The target is a HEPN domain-containing protein from Spirochaetia.

Target sequence: MGEEQAKIHALNKIVSIIDEKASIYKNERKSMPNARAIAEKKLILDLIDDGMKLAKTILPKPVDLIKDLETLNKQFMNL

Starting antibody Fv, numbered sequentially along each chain: VH: QVQLQESGPGLVKPSQTLSLTCSFSGFSLSDSDYGFGWIRQPSGKGLEWLAYISWEGDTLYNPSLKSRLTISKDTSKNQVSLKITSVTAADTAVYFCARYYEQALGYWGQGTLVTVSS VL: DIQMTQSTSSLSASVGDRVTITCRASSSILYSLAWYQQKPGKAVKLLIYYTSKLQSGVPSRFSGSGSGTDYTLTISSLQQEDFATYFCQQLLVTPFTFGQGTKLEIK

Backbone model:
């Protein structure tokens, strides 16, 4: 697998994990202990940051994916 | 308005080089981060992506066509070009140029038919 | 290469019908999916980009959805001018492959 294909594969995995964790957090936040909710939110925000950094290295630049991740980041900072 | 028009030879003999030109207008400097692509469609068949060039000159090619493809641009003429070397009958198709918009081919030309025949 | 499959090559429907066209990728494409309309004698028209974003000038009866490997184009109330062939395309991994097309025929 070439270097560019490896980046896309890693990005695919990161975004898949973000989608899954964000859905679980949104559905289950009210029933989570506060310490767990804080840790999960931080994990999700860290994954979003990693995804954005990786996406910015891809040609052609995936501008809509980057915008989506930025929007999700802002949403989660306010949850 | 973004407008694109393909120009090509119509008929090309096998083993020759096919040269295509795309003339465009309505392009602004603020859109310079977007690129251009070439797509072809053989008669009665699906669409095949061929190549991409960014305004900065970065290129991507369909690996199945190996090194037969060269995409280039001429900013002074508002043109993007495609060359395909060593053509065969399998290269007979309608050829489209298109300009990228966001993560898609936002604006397409009408297409130009190229026939490879003896 | 990521293979894009449109399971239906031809579809007949009547004016006013709700029509759904599906597209499946051989691996996840991160919402990097566009839908195009092709009519004979006309330039190919972008309808939907990034799964669900409507291109300027496209009627609101067109919508897109999906995630992972499964994506759909929906026409909520079919019009006479919607007779065309519809293609999906993934734009994540070169080559940026298209589906084989779905020809929509209006009765």

All complexes here were modeled, and every binding outcome is a prediction drawn from them rather than a measurement.

The first step changed V to G at light position 93, where valine had rested against target I8. The mutation was predicted to strengthen binding, and this variant became the parent sequence, the base for further mutations. Glycine only grazed I8, so the benefit may have come from relieved crowding or a freer loop backbone.

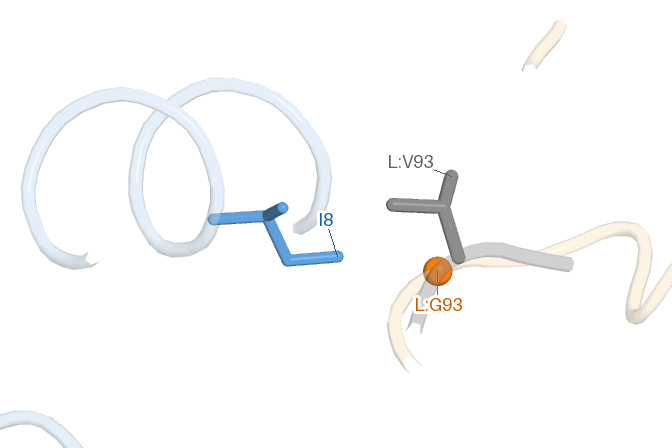
Light V to G at position 93 near target I8, with the old side chain gray, the new one orange and target residues blue. Only one of the repeated predictions is pictured each time, with dashes for its possible hydrogen bonds; the text goes by what most predictions agree on, which may be fewer bonds.

Next came L to Y at light position 30, whose leucine lay against L11, N12 and V15 on a target helix. Predicted affinity fell sharply, and the leucine stayed. The model could not place the variant reliably, but a rigid aromatic ring may have been too bulky for this patch.

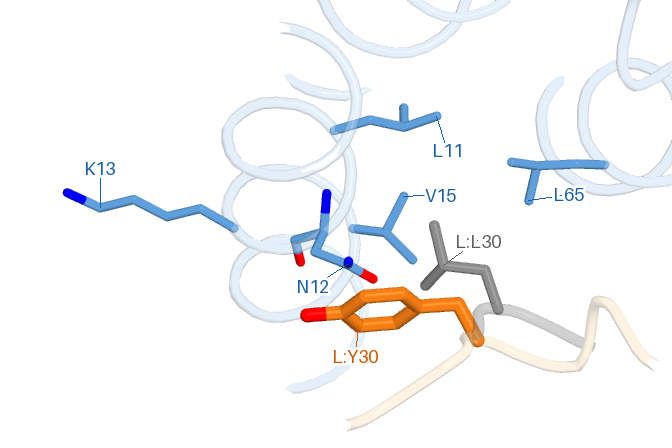
Light L to Y at position 30, overlaid on the parent pose near target L11, N12, V15 and L65.

Light position 93, where glycine just brushed target I8, then went from G to K. This variant was far less likely to bind, by the model, and was dropped. No dependable pose emerged. With glycine ahead of both valine and lysine, the site seemed to prefer minimal bulk.

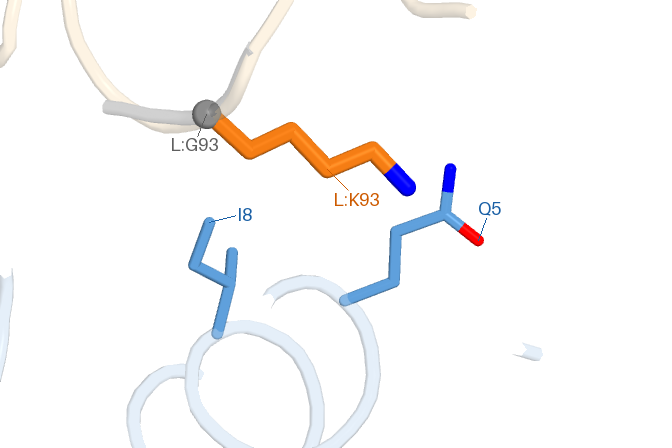
Light G to K at position 93, overlaid on the parent pose near target Q5 and I8.

In the third heavy loop, Y to W at position 100 replaced a ring that leaned on target P60. Predicted affinity was essentially unchanged, so the parent sequence kept tyrosine. Tryptophan also met P60, and heavy Q103 gained a hydrogen bond to the backbone of target V63. Either ring apparently covered the proline adequately.

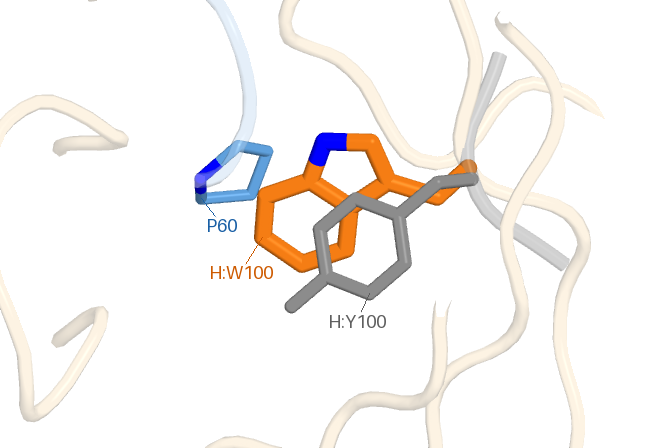
Heavy Y to W at position 100, beside target P60.

The following step paired two heavy mutations, Y to D at position 52 and S to F at position 54. Y52 had covered target L59 and P60, while S54 had no lasting contact. The pair badly underperformed in silico and was discarded. Its pose was uncertain. Putting a charge beside nonpolar residues could have been costly, as could the added phenylalanine.

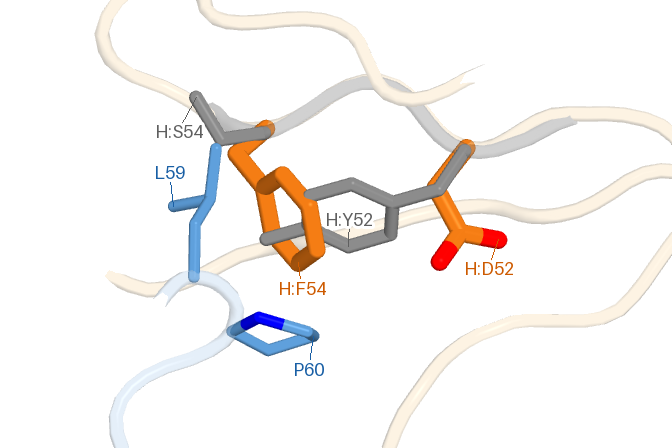
Heavy Y to D at position 52 and S to F at position 54, overlaid on the parent pose near target L59 and P60.

Another heavy pair followed, L to V at position 60 and E to N at position 102. L60 had touched target L59, and E102 had sat near the similarly negative target D64. Predicted affinity rose greatly, making this the parent sequence. Valine still reached L59, while asparagine skimmed target V63, D64 and K67. Relief of charge repulsion was a plausible cause, though neither mutation was tested alone.

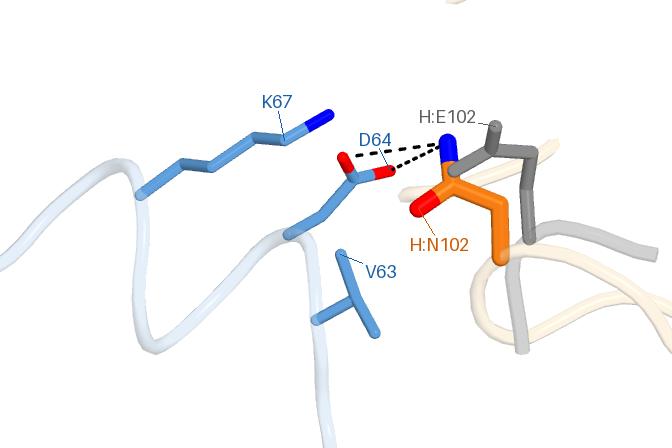
Heavy E to N at position 102, with target V63, D64 and K67.

At light position 31, Y to K replaced a residue in marginal contact with target D68. The variant performed about the same in silico and was not adopted. Lysine hardly reached D68 either, which may explain why its opposite charge added nothing evident.

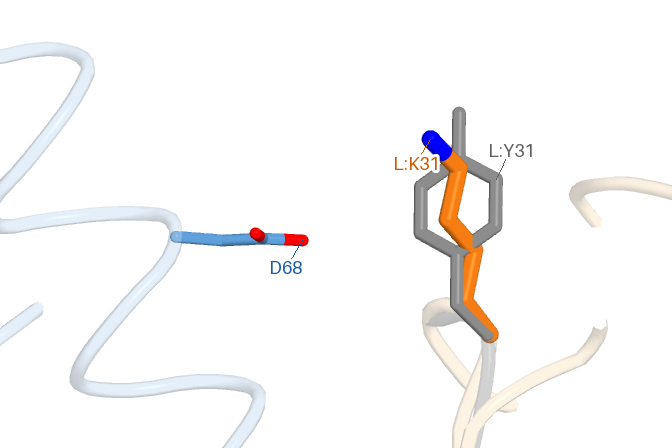
Light Y to K at position 31, beside target D68.

Then came T to V at light position 94, on the fringe of target E4, L59 and P60. This was predicted to weaken binding, so threonine remained. Valine kept only a faint touch on L59. Since the two side chains are similar in size, the threonine hydroxyl may have mattered.

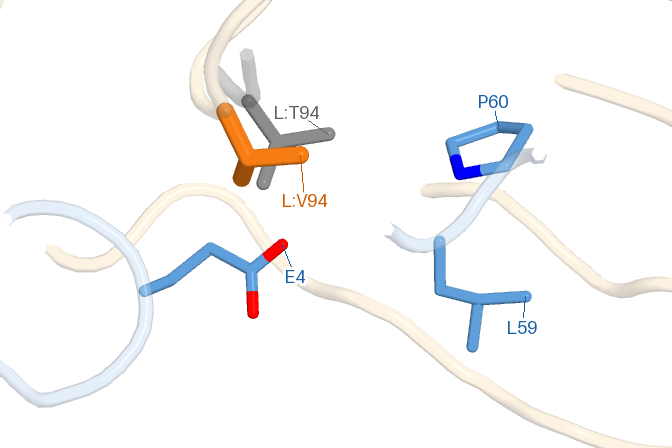
Light T to V at position 94, with target E4, L59 and P60.

The next step combined those light mutations, Y to K at position 31 and T to V at position 94. Tyrosine had grazed target D68, and threonine target E4, L59 and P60. Predicted affinity fell, and the parent sequence stood. Lysine stayed at the edge of D68, while valine brushed target Q5 and L59. The single mutations pointed to valine as the liability.

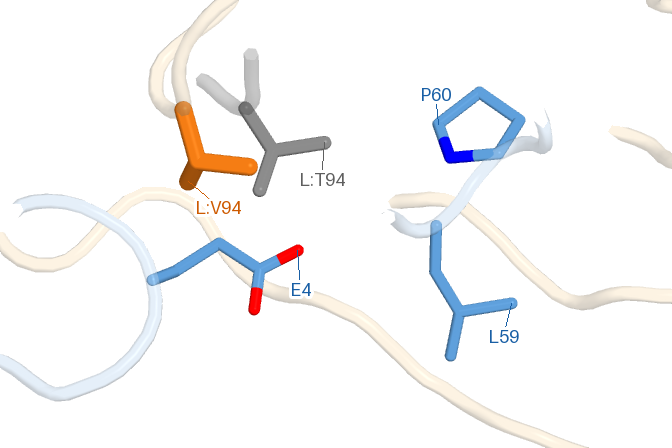
Light T to V at position 94 in the double variant, with target E4, L59 and P60.

Two light leucines changed together, L to V at position 30 and L to I at position 92. L30 had contacted target L11, N12, V15 and L65, and L92 target I8. The pair was predicted to impair binding severely and was set aside. V30 lost L11, although I92 added target P62, light S28 settled against N12, and light Y31 hydrogen bonded to target D19. Those additions apparently could not replace the fit of one or both leucines.

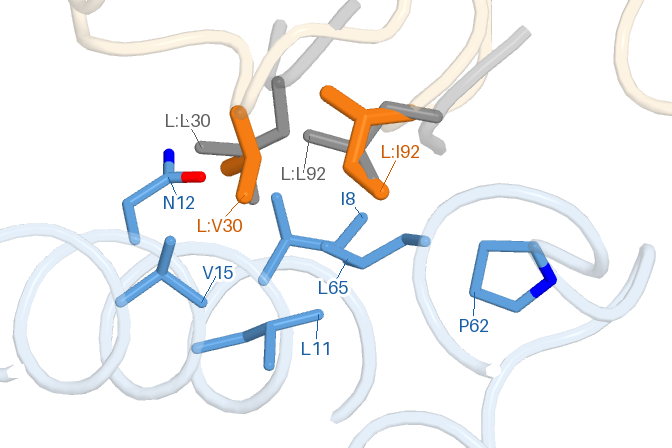
Light L to V at position 30 and L to I at position 92, with target I8, L11, N12, V15, P62 and L65.

T to Y at heavy position 59 came with Y to I at light position 50. The threonine had scarcely met target L59, whereas the tyrosine lay across target D64, L65 and D68, hydrogen bonding to D68. By the model, binding became far less likely, and neither mutation was kept. There was no trustworthy pose to inspect. Isoleucine cannot supply that hydrogen bond, but added bulk on the heavy chain may also have hurt.

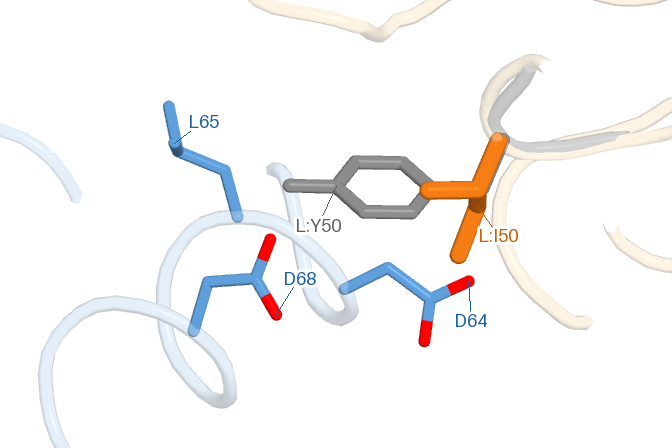
Light Y to I at position 50, overlaid on the parent pose near target D64, L65 and D68.

Next were Q to W at heavy position 103 and S to Y at light position 28. Q103 had rested on target P62 and hydrogen bonded to the backbone of target D64 and L65, while the S28 backbone bonded to target N12. Predicted affinity fell steeply, leaving the parent sequence in place. The binding geometry was unresolved, though either large ring could have disrupted closely spaced polar contacts.

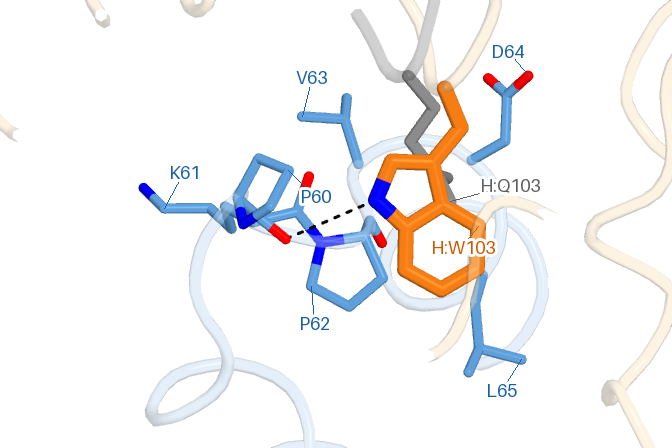
Heavy Q to W at position 103, with target P60 through L65.

A to G at heavy position 104 was then joined by Y to K at light position 31. Alanine had no stable target contact, and tyrosine only skirted target D68. The variant outperformed the parent sequence in silico and replaced it. Neither new residue added a contact. However, heavy Q103 gained packing and a backbone hydrogen bond with target D64, light Y49 also met D64, and heavy Y100 left target P60. As lysine alone had been neutral, glycine probably helped, perhaps by letting its loop resettle.

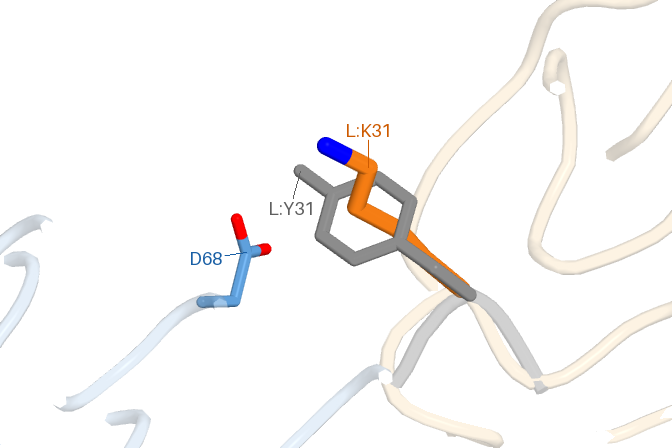
Light Y to K at position 31 in the paired variant, beside target D68.

Adjacent heavy residues changed next, N to Y at position 102 and Q to I at position 103. N102 had lain against target V63, and Q103 had engaged target P62, D64 and L65. The mutations were predicted to weaken binding drastically and were dropped. The model gave no clear placement. Isoleucine lacks the amide that bonded to the target backbone, a likely cost, though tyrosine may have contributed.

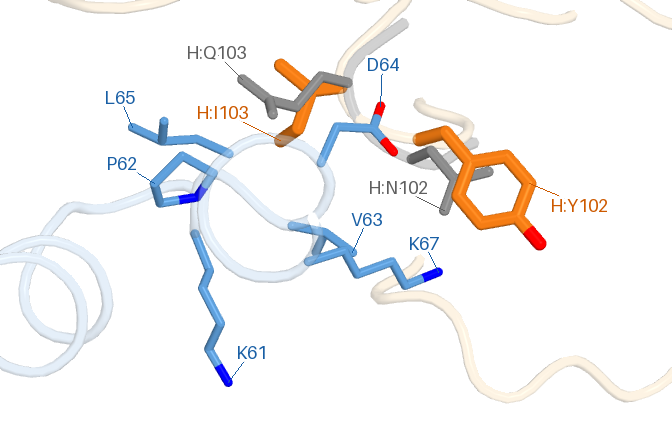
Heavy N to Y at position 102 and Q to I at position 103, with target K61 through L65 and K67.

Another step combined Q to Y at heavy position 103 with L to T at light position 30. The glutamine had held target P62, D64 and L65, and the leucine target L11, N12, V15 and L65. This variant underperformed by a wide margin in silico and was not retained. Without a reliable pose, lost hydrogen bonds and reduced nonpolar surface both remained possible explanations.

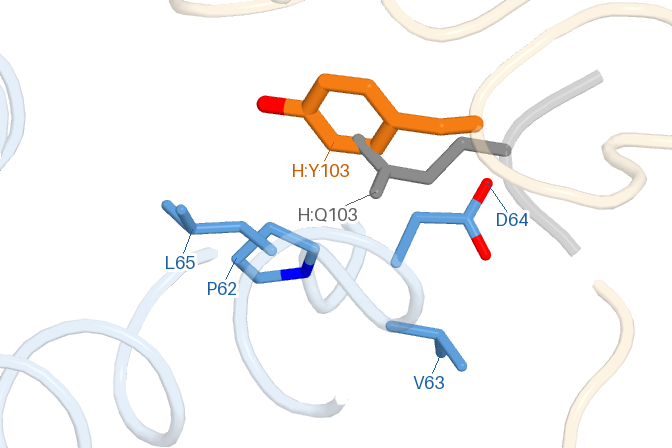
Heavy Q to Y at position 103, with target P62 through L65.

On its own, L to M at light position 92 altered a side chain nestled against target I8. Predicted affinity fell a long way, and leucine was kept. Methionine still met I8, but light L30 lost target L65. Leucine's shape may have supported the neighboring packing, although so small a contact change hardly explained the size of the drop.

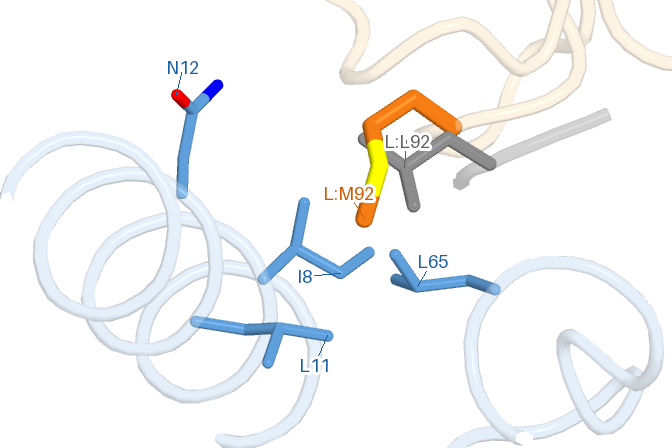
Light L to M at position 92, with target I8, L11, N12 and L65.

Y to V at heavy position 52 accompanied L to W at light position 30. Y52 had sat on target L59 and P60, and L30 on target L11, N12, V15 and L65. The result was much less likely to bind, by the model, and was discarded. The pose shifted, with W30 reaching target V15, D19, L65, L69 and L72, and V52 making no steady contact. Heavy S54 and E56 took over target L59 from heavy D58 and V60, and heavy Q103 lost a hydrogen bond to target D64. Shrinking one contact while enlarging another may have tilted the antibody.

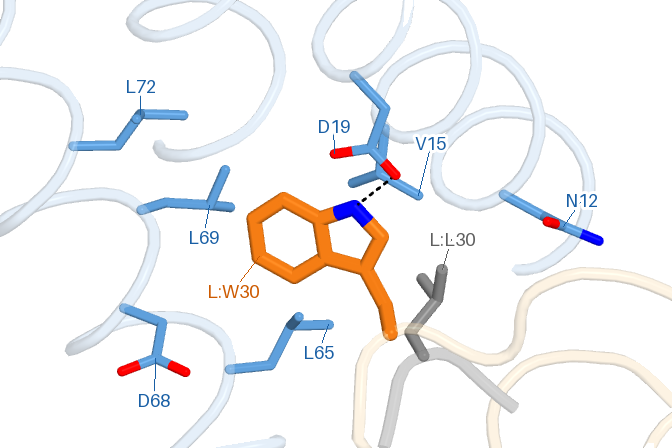
Light L to W at position 30, with target N12, V15, D19, L65, L69 and L72.

D to N at heavy position 58 was paired with T to F at light position 94. D58 had pressed on target L59, while T94 lightly touched target L59 and P60. Together they were predicted to impair binding greatly, and the parent sequence held. N58 kept L59, but F94 lay against target E4 instead. Losing threonine may again have hurt, though the removed charge could not be excluded.

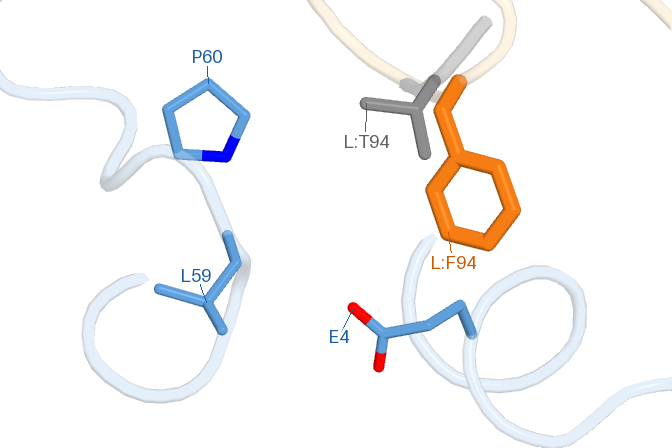
Light T to F at position 94, with target E4, L59 and P60.

The best design overall carried heavy V60, N102 and G104 with light K31 and G93. It far outperformed the start in silico, and its interface was modeled with confidence.

Final sequence: VH: QVQLQESGPGLVKPSQTLSLTCSFSGFSLSDSDYGFGWIRQPSGKGLEWLAYISWEGDTVYNPSLKSRLTISKDTSKNQVSLKITSVTAADTAVYFCARYYNQGLGYWGQGTLVTVSS VL: DIQMTQSTSSLSASVGDRVTITCRASSSILKSLAWYQQKPGKAVKLLIYYTSKLQSGVPSRFSGSGSGTDYTLTISSLQQEDFATYFCQQLLGTPFTFGQGTKLEIK

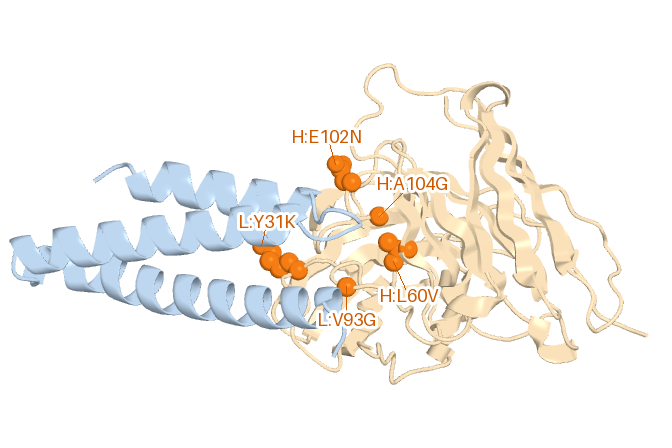
The whole final complex, with the target pale blue, the binder pale orange and side chains that differ from the start as orange spheres.

For this target, the predictions favor a binder that grips the L59 to P62 loop and the nearby helices. On the heavy chain, that means glutamine at 103 to hydrogen bond with the backbone of target D64 and L65, tyrosine at 52 over target L59 and P60, and D58 and V60 beside L59. On the light chain, it means leucines at 30 and 92 against the target helix from I8 to V15, Y50 bonding to target D68, K53 forming a salt bridge with target D64, and F96 on target P60.

Around that core, the predictions favor glycine at light 93, threonine at light 94 and, on evidence from paired mutations, neutral asparagine at heavy 102 and glycine at heavy 104. They argue against reshaping the two leucines, trading the glutamine for a ring or a nonpolar side chain, crowding light 93 and, probably, placing negative charge beside target D64.